Target, a tail assembly chaperone from an unclassified Caudoviricetes phage: MTTKSLFSAFKTDANAETHGVWIPFQEANIEVLIARAGGRNHGYLRAESAIAAEHMDRLENMPPEEFAALLAPAYAKHIVLDIRGEGFVGEDGQPMQATPEVITELLVALPDFFDMIRYVAKNRAVFQKAKEDAIAGN

Starting design, a 66-residue minibinder: MTVGEYFRAIVEAAKEPDKAVAIRKGDALLQALYDEHKETNPLAGDIYDMWRDALRYQVDTGVDVN

The two are predicted to dock like this:
Amino acid sequence: MTTKSLFSAFKTDANAETHGVWIPFQEANIEVLIARAGGRNHGYLRAESAIAAEHMDRLENMPPEEFAALLAPAYAKHIVLDIRGEGFVGEDGQPMQATPEVITELLVALPDFFDMIRYVAKNRAVFQKAKEDAIAGN
Amino acid sequence: MTVGEYFRAIVEAAKEPDKAVAIRKGDALLQALYDEHKETNPLAGDIYDMWRDALRYQVDTGVDVN
Repeated sequence: MTTKSLFSAFKTDANAETHGVWIPFQEANIEVLIARAGGRNHGYLRAESAIAAEHMDRLENMPPEEFAALLAPAYAKHIVLDIRGEGFVGEDGQPMQATPEVITELLVALPDFFDMIRYVAKNRAVFQKAKEDAIAGN
Repeated sequence: MTVGEYFRAIVEAAKEPDKAVAIRKGDALLQALYDEHKETNPLAGDIYDMWRDALRYQVDTGVDVN
């Protein structure tokens, strides 16, 4: 346990940022292993930068759903590292595999789910080693 | 300026040999980008975040993002 301080407020765990933290999504009865969209997750930062460079002239007029579709593969590879739980089933009720291809399709198909993942992945507090506290247990 | 023109300017700012100067120039461009586009482009916040990440990454590593 740490007291409130500069380090307790801002220091993050590099391992958590790259290998992820299990985050419960209780309403769907799943957990998602989420790495940071930033910080020391250099794989994601390179993928994000490549998207930026490739599409810079299109972003001014790009529909948000097209932007999400561009971002989804980068999240599936570098951010959404695994999904588990009884709720991780397709619309037909059959089990799914947490492959990058499946996750990409899910993020595109379920924009509100993708938005929640993006919110968690950008939250510094989720990736603090300080312990214990279940930051995204909402 | 267009979003693309801002990106190109930020990439050039990130090449400043003094990292503090690079960040200061890049952050000014990021603020201008956001202020100019926030009311007309629903992606303005995402673009701001993406360009900021690119700026920091290029300054920290020396890898040209363009």

The largely helical target site had a hydrophobic middle (Ala52, Met56, Leu59, Phe67) bordered by charges (Glu48, Asp57, Glu60, Arg118, Lys122). All structures and changes in binding were computed from modelled interfaces, not measured.

## Mutant 1

The binder received phenylalanine in place of Gly4, which grazed target Met56 and Asp57, and valine in place of Asn41, which hydrogen-bonded to the target backbone at Leu59 and Glu60. It was a poorer predicted binder than the start, with no reliable pose. Valine's side chain cannot hydrogen-bond, which may have contributed.

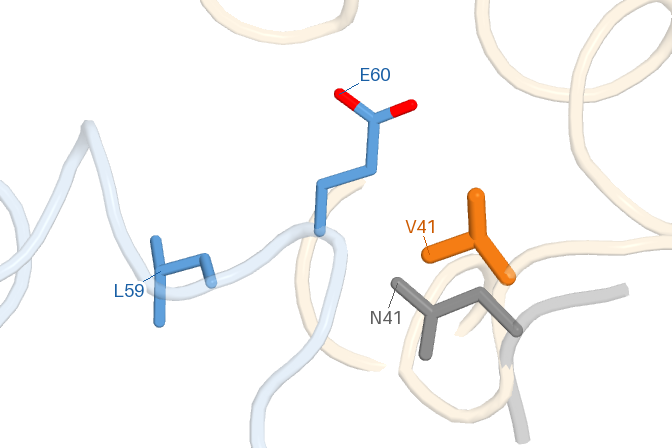
Valine in place of Asn41 near target Leu59 and Glu60, with the old side chain gray, the new orange and the target blue. Dashes in these pictures mark polar contacts in a single prediction; the text follows the consensus of the predictions, so the two can differ.

## Mutant 2

Next came lysine in place of Gly4 and glutamate in place of Asp49, the salt-bridge partner of target Lys122. The result was a poorer predicted binder whose placement was uncertain. Glutamate retained the charge, so its extra length or crowding at position 4 may have mattered.

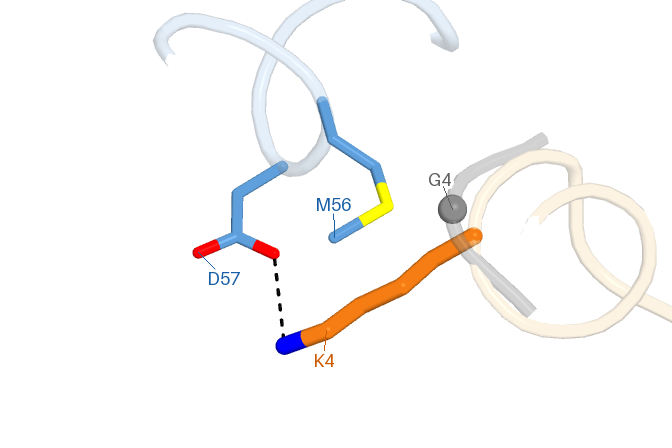
Lysine in place of Gly4, beside target Met56 and Asp57.

## Mutant 3

Histidine went in place of both Asn41 and Asp53, the latter lying against target Leu45 and the like-charged Glu48. This made a poorer predicted binder, without a dependable pose. Any relief from repulsion was perhaps outweighed by disturbing Asn41's hydrogen bonds.

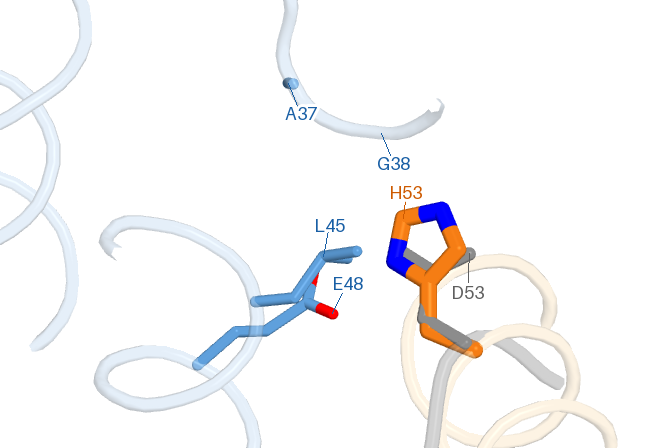
Histidine in place of Asp53, near target Leu45 and Glu48.

## Mutant 4

This mutant had methionine in place of Arg8, which touched target Met56 and paired with Asp57, and proline in place of Asp46, which touched target Phe67 and paired with Arg118 and Lys122. It was a far poorer predicted binder and could not be placed confidently. Both charges were gone, and proline probably strained helix 3.

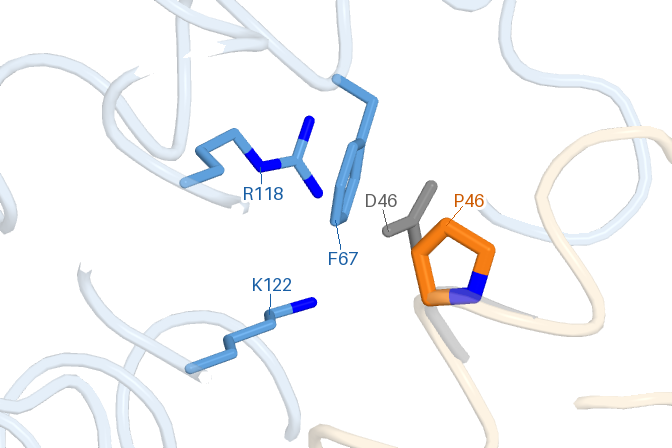
Proline in place of Asp46, overlaid on the earlier pose near target Phe67, Arg118 and Lys122.

## Mutant 5

Serine in place of Gly4 accompanied glutamate in place of Leu43, which nestled against target Met62, Pro64 and Phe67. A much poorer predicted binder resulted, its pose unresolved. Burying a charge in that greasy patch was a likely cost.

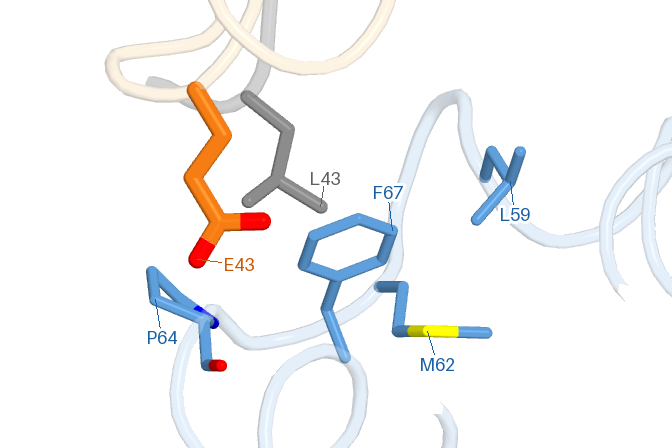
Glutamate in place of Leu43, overlaid on the earlier pose near target Met62, Pro64 and Phe67.

## Mutant 6

The substitutions were methionine in place of Pro42, which touched target Pro64, and leucine in place of Ile47, which touched target Leu59. Together they gave a poorer predicted binder with no trustworthy pose. Losing proline may have loosened the loop before helix 3.

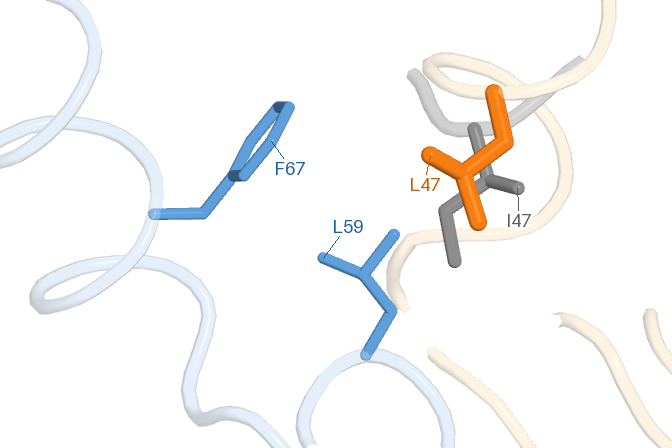
Leucine in place of Ile47, near target Leu59 and Phe67.

## Mutant 7

Arginine in place of Phe7, which covered target Ala52, Ala53 and Met56, came with threonine in place of Ile47. This was a far poorer predicted binder, and no convincing pose emerged. Both substitutions put polar groups against hydrophobic surface, a plausible cause.

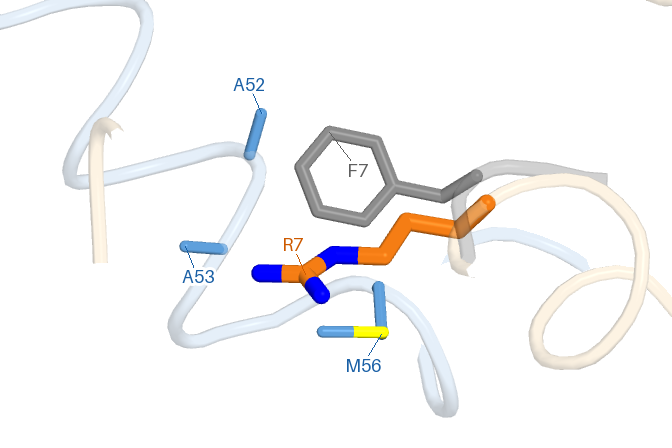
Arginine in place of Phe7, overlaid on the earlier pose near target Ala52, Ala53 and Met56.

## Mutant 8

Glutamine in place of Asp46 was combined with tryptophan in place of Tyr57, which lay on target His42, Leu45 and Arg46 and hydrogen-bonded to that arginine. The pair made a much poorer predicted binder, lacking a reliable pose. Lost salt bridges or the bulkier ring could explain it.

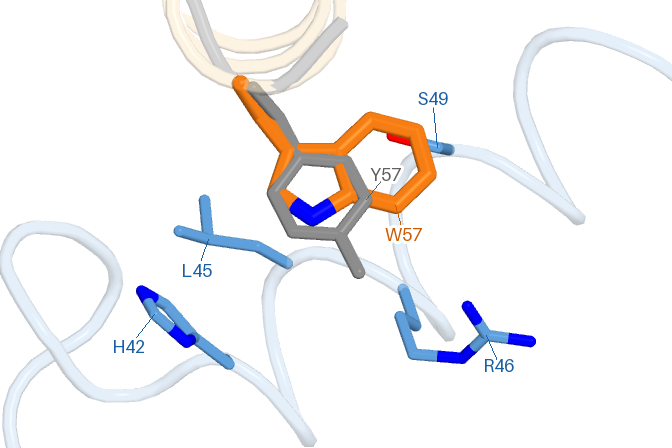
Tryptophan in place of Tyr57, overlaid on the earlier pose near target His42, Leu45 and Arg46.

## Mutant 9

Tryptophan in place of Tyr57 returned, with asparagine in place of Val3, which touched target Glu60 and hydrogen-bonded to it through the backbone. Again the mutant was a far poorer predicted binder of uncertain placement. The repeat cast suspicion on tryptophan's size without isolating it.

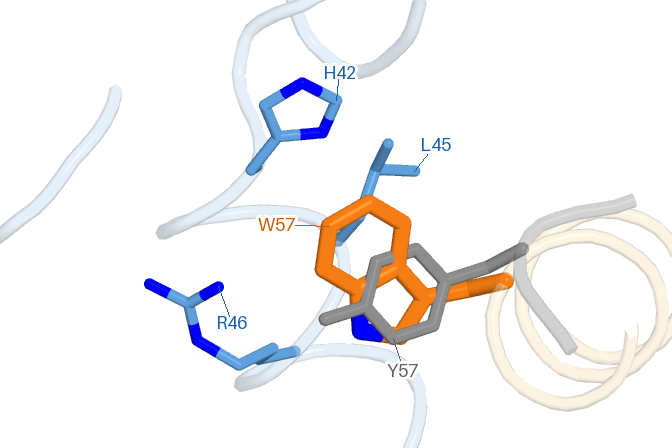
Tryptophan in place of Tyr57, beside target His42, Leu45 and Arg46.

## Mutant 10

Here the binder had phenylalanine in place of Leu43 and histidine in place of Asp46, both neighbors of target Phe67. It proved a much poorer predicted binder, with no settled pose. The rings may have crowded this patch, and histidine lacked the charge to complement target Arg118 and Lys122.

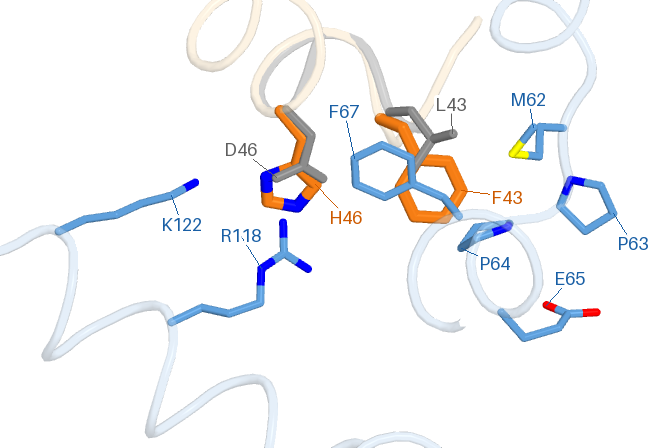
Phenylalanine in place of Leu43 and histidine in place of Asp46, overlaid on the earlier pose near target Pro64, Phe67 and Arg118.

## Mutant 11

Helix 2 received glutamine in place of Ala32, which had no lasting target contact, and tyrosine in place of His37, which rested on target Glu60. This was a far better predicted binder and became the best design so far.

Tyr37 stayed against Glu60 and added a hydrogen bond to it, while binder Asn41 lost its bond to the backbone of target Leu59. Tyrosine's longer reach and hydroxyl probably suited the carboxylate. Gln32 made no steady contact, though an indirect contribution remained possible.

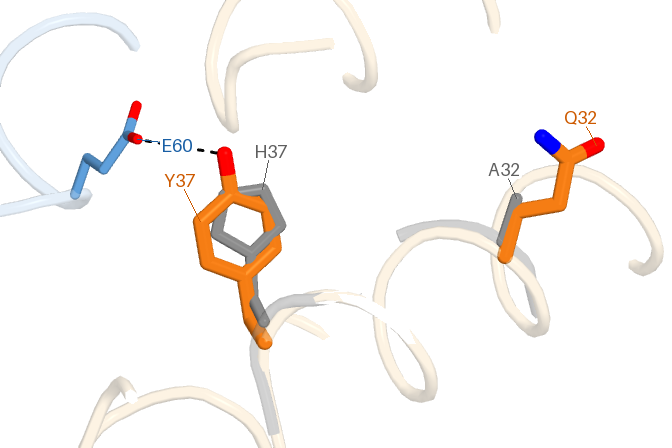
Tyrosine in place of His37 and glutamine in place of Ala32, with target Glu60.

## Mutant 12

The updated design took methionine in place of Asn41, still bonded to target Glu60's backbone, and aspartate in place of Met50, which lay against target Glu48, Ala52 and Phe67. It was a far poorer predicted binder than mutant 11 and had no credible pose. Aspartate probably brought charge into a mostly hydrophobic pocket beside Glu48, while methionine could not supply asparagine's hydrogen bond.

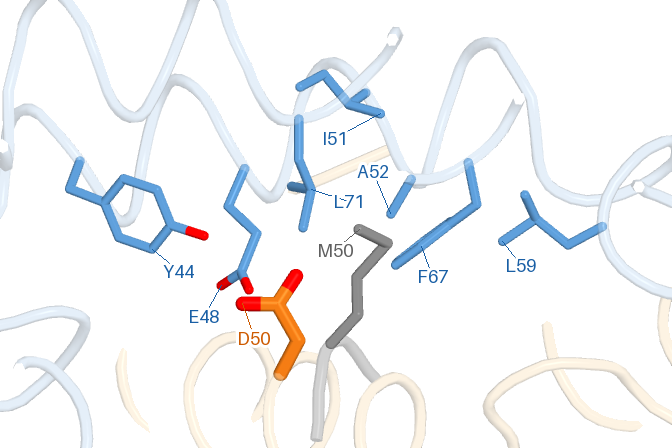
Aspartate in place of Met50, overlaid on the earlier pose near target Glu48, Ala52 and Phe67.

## Mutant 13

Phenylalanine went in place of Trp51, which touched target Ala52, Met56 and Leu59, and valine in place of Ala54, which only brushed target Ser49. The mutant was a better predicted binder than mutant 11, and both substitutions were carried forward.

Phe51 kept only Leu59, Val54 settled against Ser49, and binder Val3 now reached Leu59 too. The smaller ring may have allowed closer seating while valine filled a gap, but their contributions could not be separated.

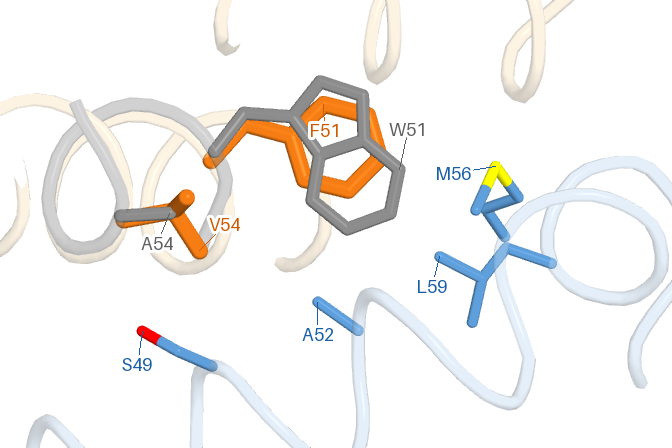
Phenylalanine in place of Trp51 and valine in place of Ala54, near target Ser49, Ala52, Met56 and Leu59.

## Mutant 14

Leucine in place of Ile47, beside target Leu59, was joined by phenylalanine in place of Tyr57, which still lay on target His42, Leu45 and Arg46 but no longer made a hydrogen bond. This was about as good a predicted binder as mutant 13, which remained the best design so far.

Both new residues kept the old contacts, suggesting that position 57's ring mattered more than its hydroxyl. Tolerance of leucine also hinted that replacing Pro42 had hurt mutant 6.

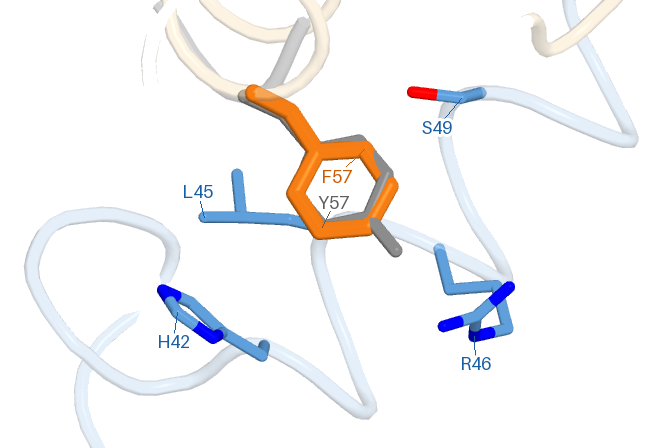
Phenylalanine in place of Tyr57, near target His42, Leu45 and Arg46.

## Mutant 15

Methionine in place of Arg8, the partner of target Asp57, came with asparagine in place of Tyr57. That gave a poorer predicted binder than mutant 13. Met8 still touched target Met56 but lost the salt bridge, and Asn57 merely skimmed target His42, Leu45 and Ser49. Either loss could have been responsible.

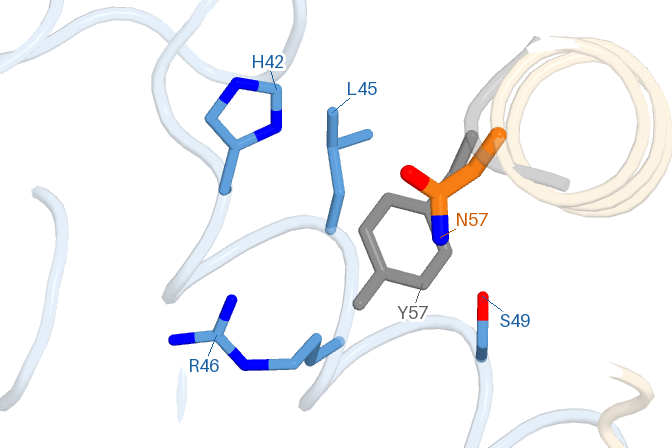
Asparagine in place of Tyr57, near target His42, Leu45 and Ser49.

## Mutant 16

Helix 3 received glycine in place of Met50, next to target Phe67, and arginine in place of Val54, next to target Ser49. The outcome was a much poorer predicted binder than mutant 13, with no dependable pose. Glycine probably emptied the pocket and weakened the helix, and arginine may have been too large.

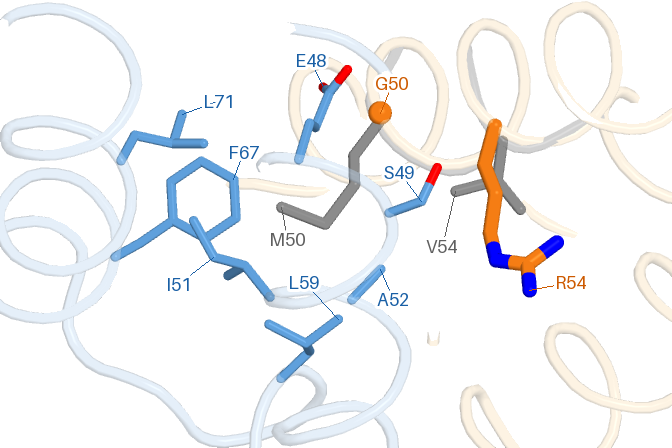
Glycine in place of Met50 and arginine in place of Val54, overlaid on the earlier pose near target Ser49, Ala52 and Phe67.

## What the target wants

Mutant 13, carrying Gln32, Tyr37, Phe51 and Val54, was the best overall, a far better predicted binder than the start with a confidently modelled interface.

Final design: MTVGEYFRAIVEAAKEPDKAVAIRKGDALLQQLYDEYKETNPLAGDIYDMFRDVLRYQVDTGVDVN

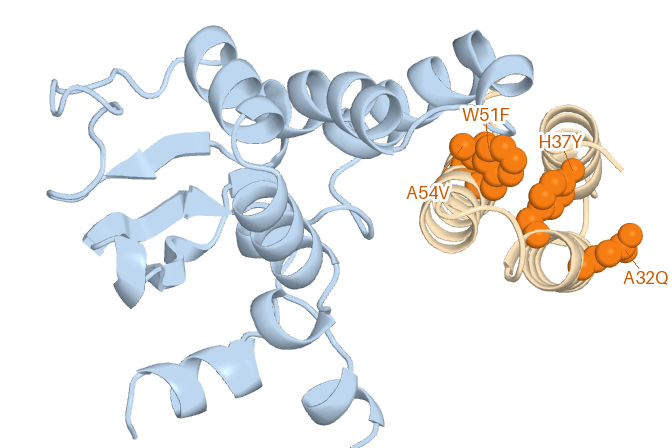
The final complex, with the target pale blue, the binder pale orange and the substituted side chains as orange spheres.

Substitutions always came in pairs, so preferences at single positions are inferences. The predictions favor hydrophobic binder residues at 7, 43, 47, 50 and 51, covering target Ala52, Met56, Leu59 and Phe67, with valine at 54 and tyrosine or phenylalanine at 57. Around them, they favor binder Tyr37 and Asn41 hydrogen-bonding to target Glu60, and binder Arg8, Asp46 and Asp49 pairing with target Asp57, Arg118 and Lys122, respectively. They argue against charges in the hydrophobic middle, proline or glycine within helix 3, tryptophan at 57, and replacing the binder's Gly4 or Pro42.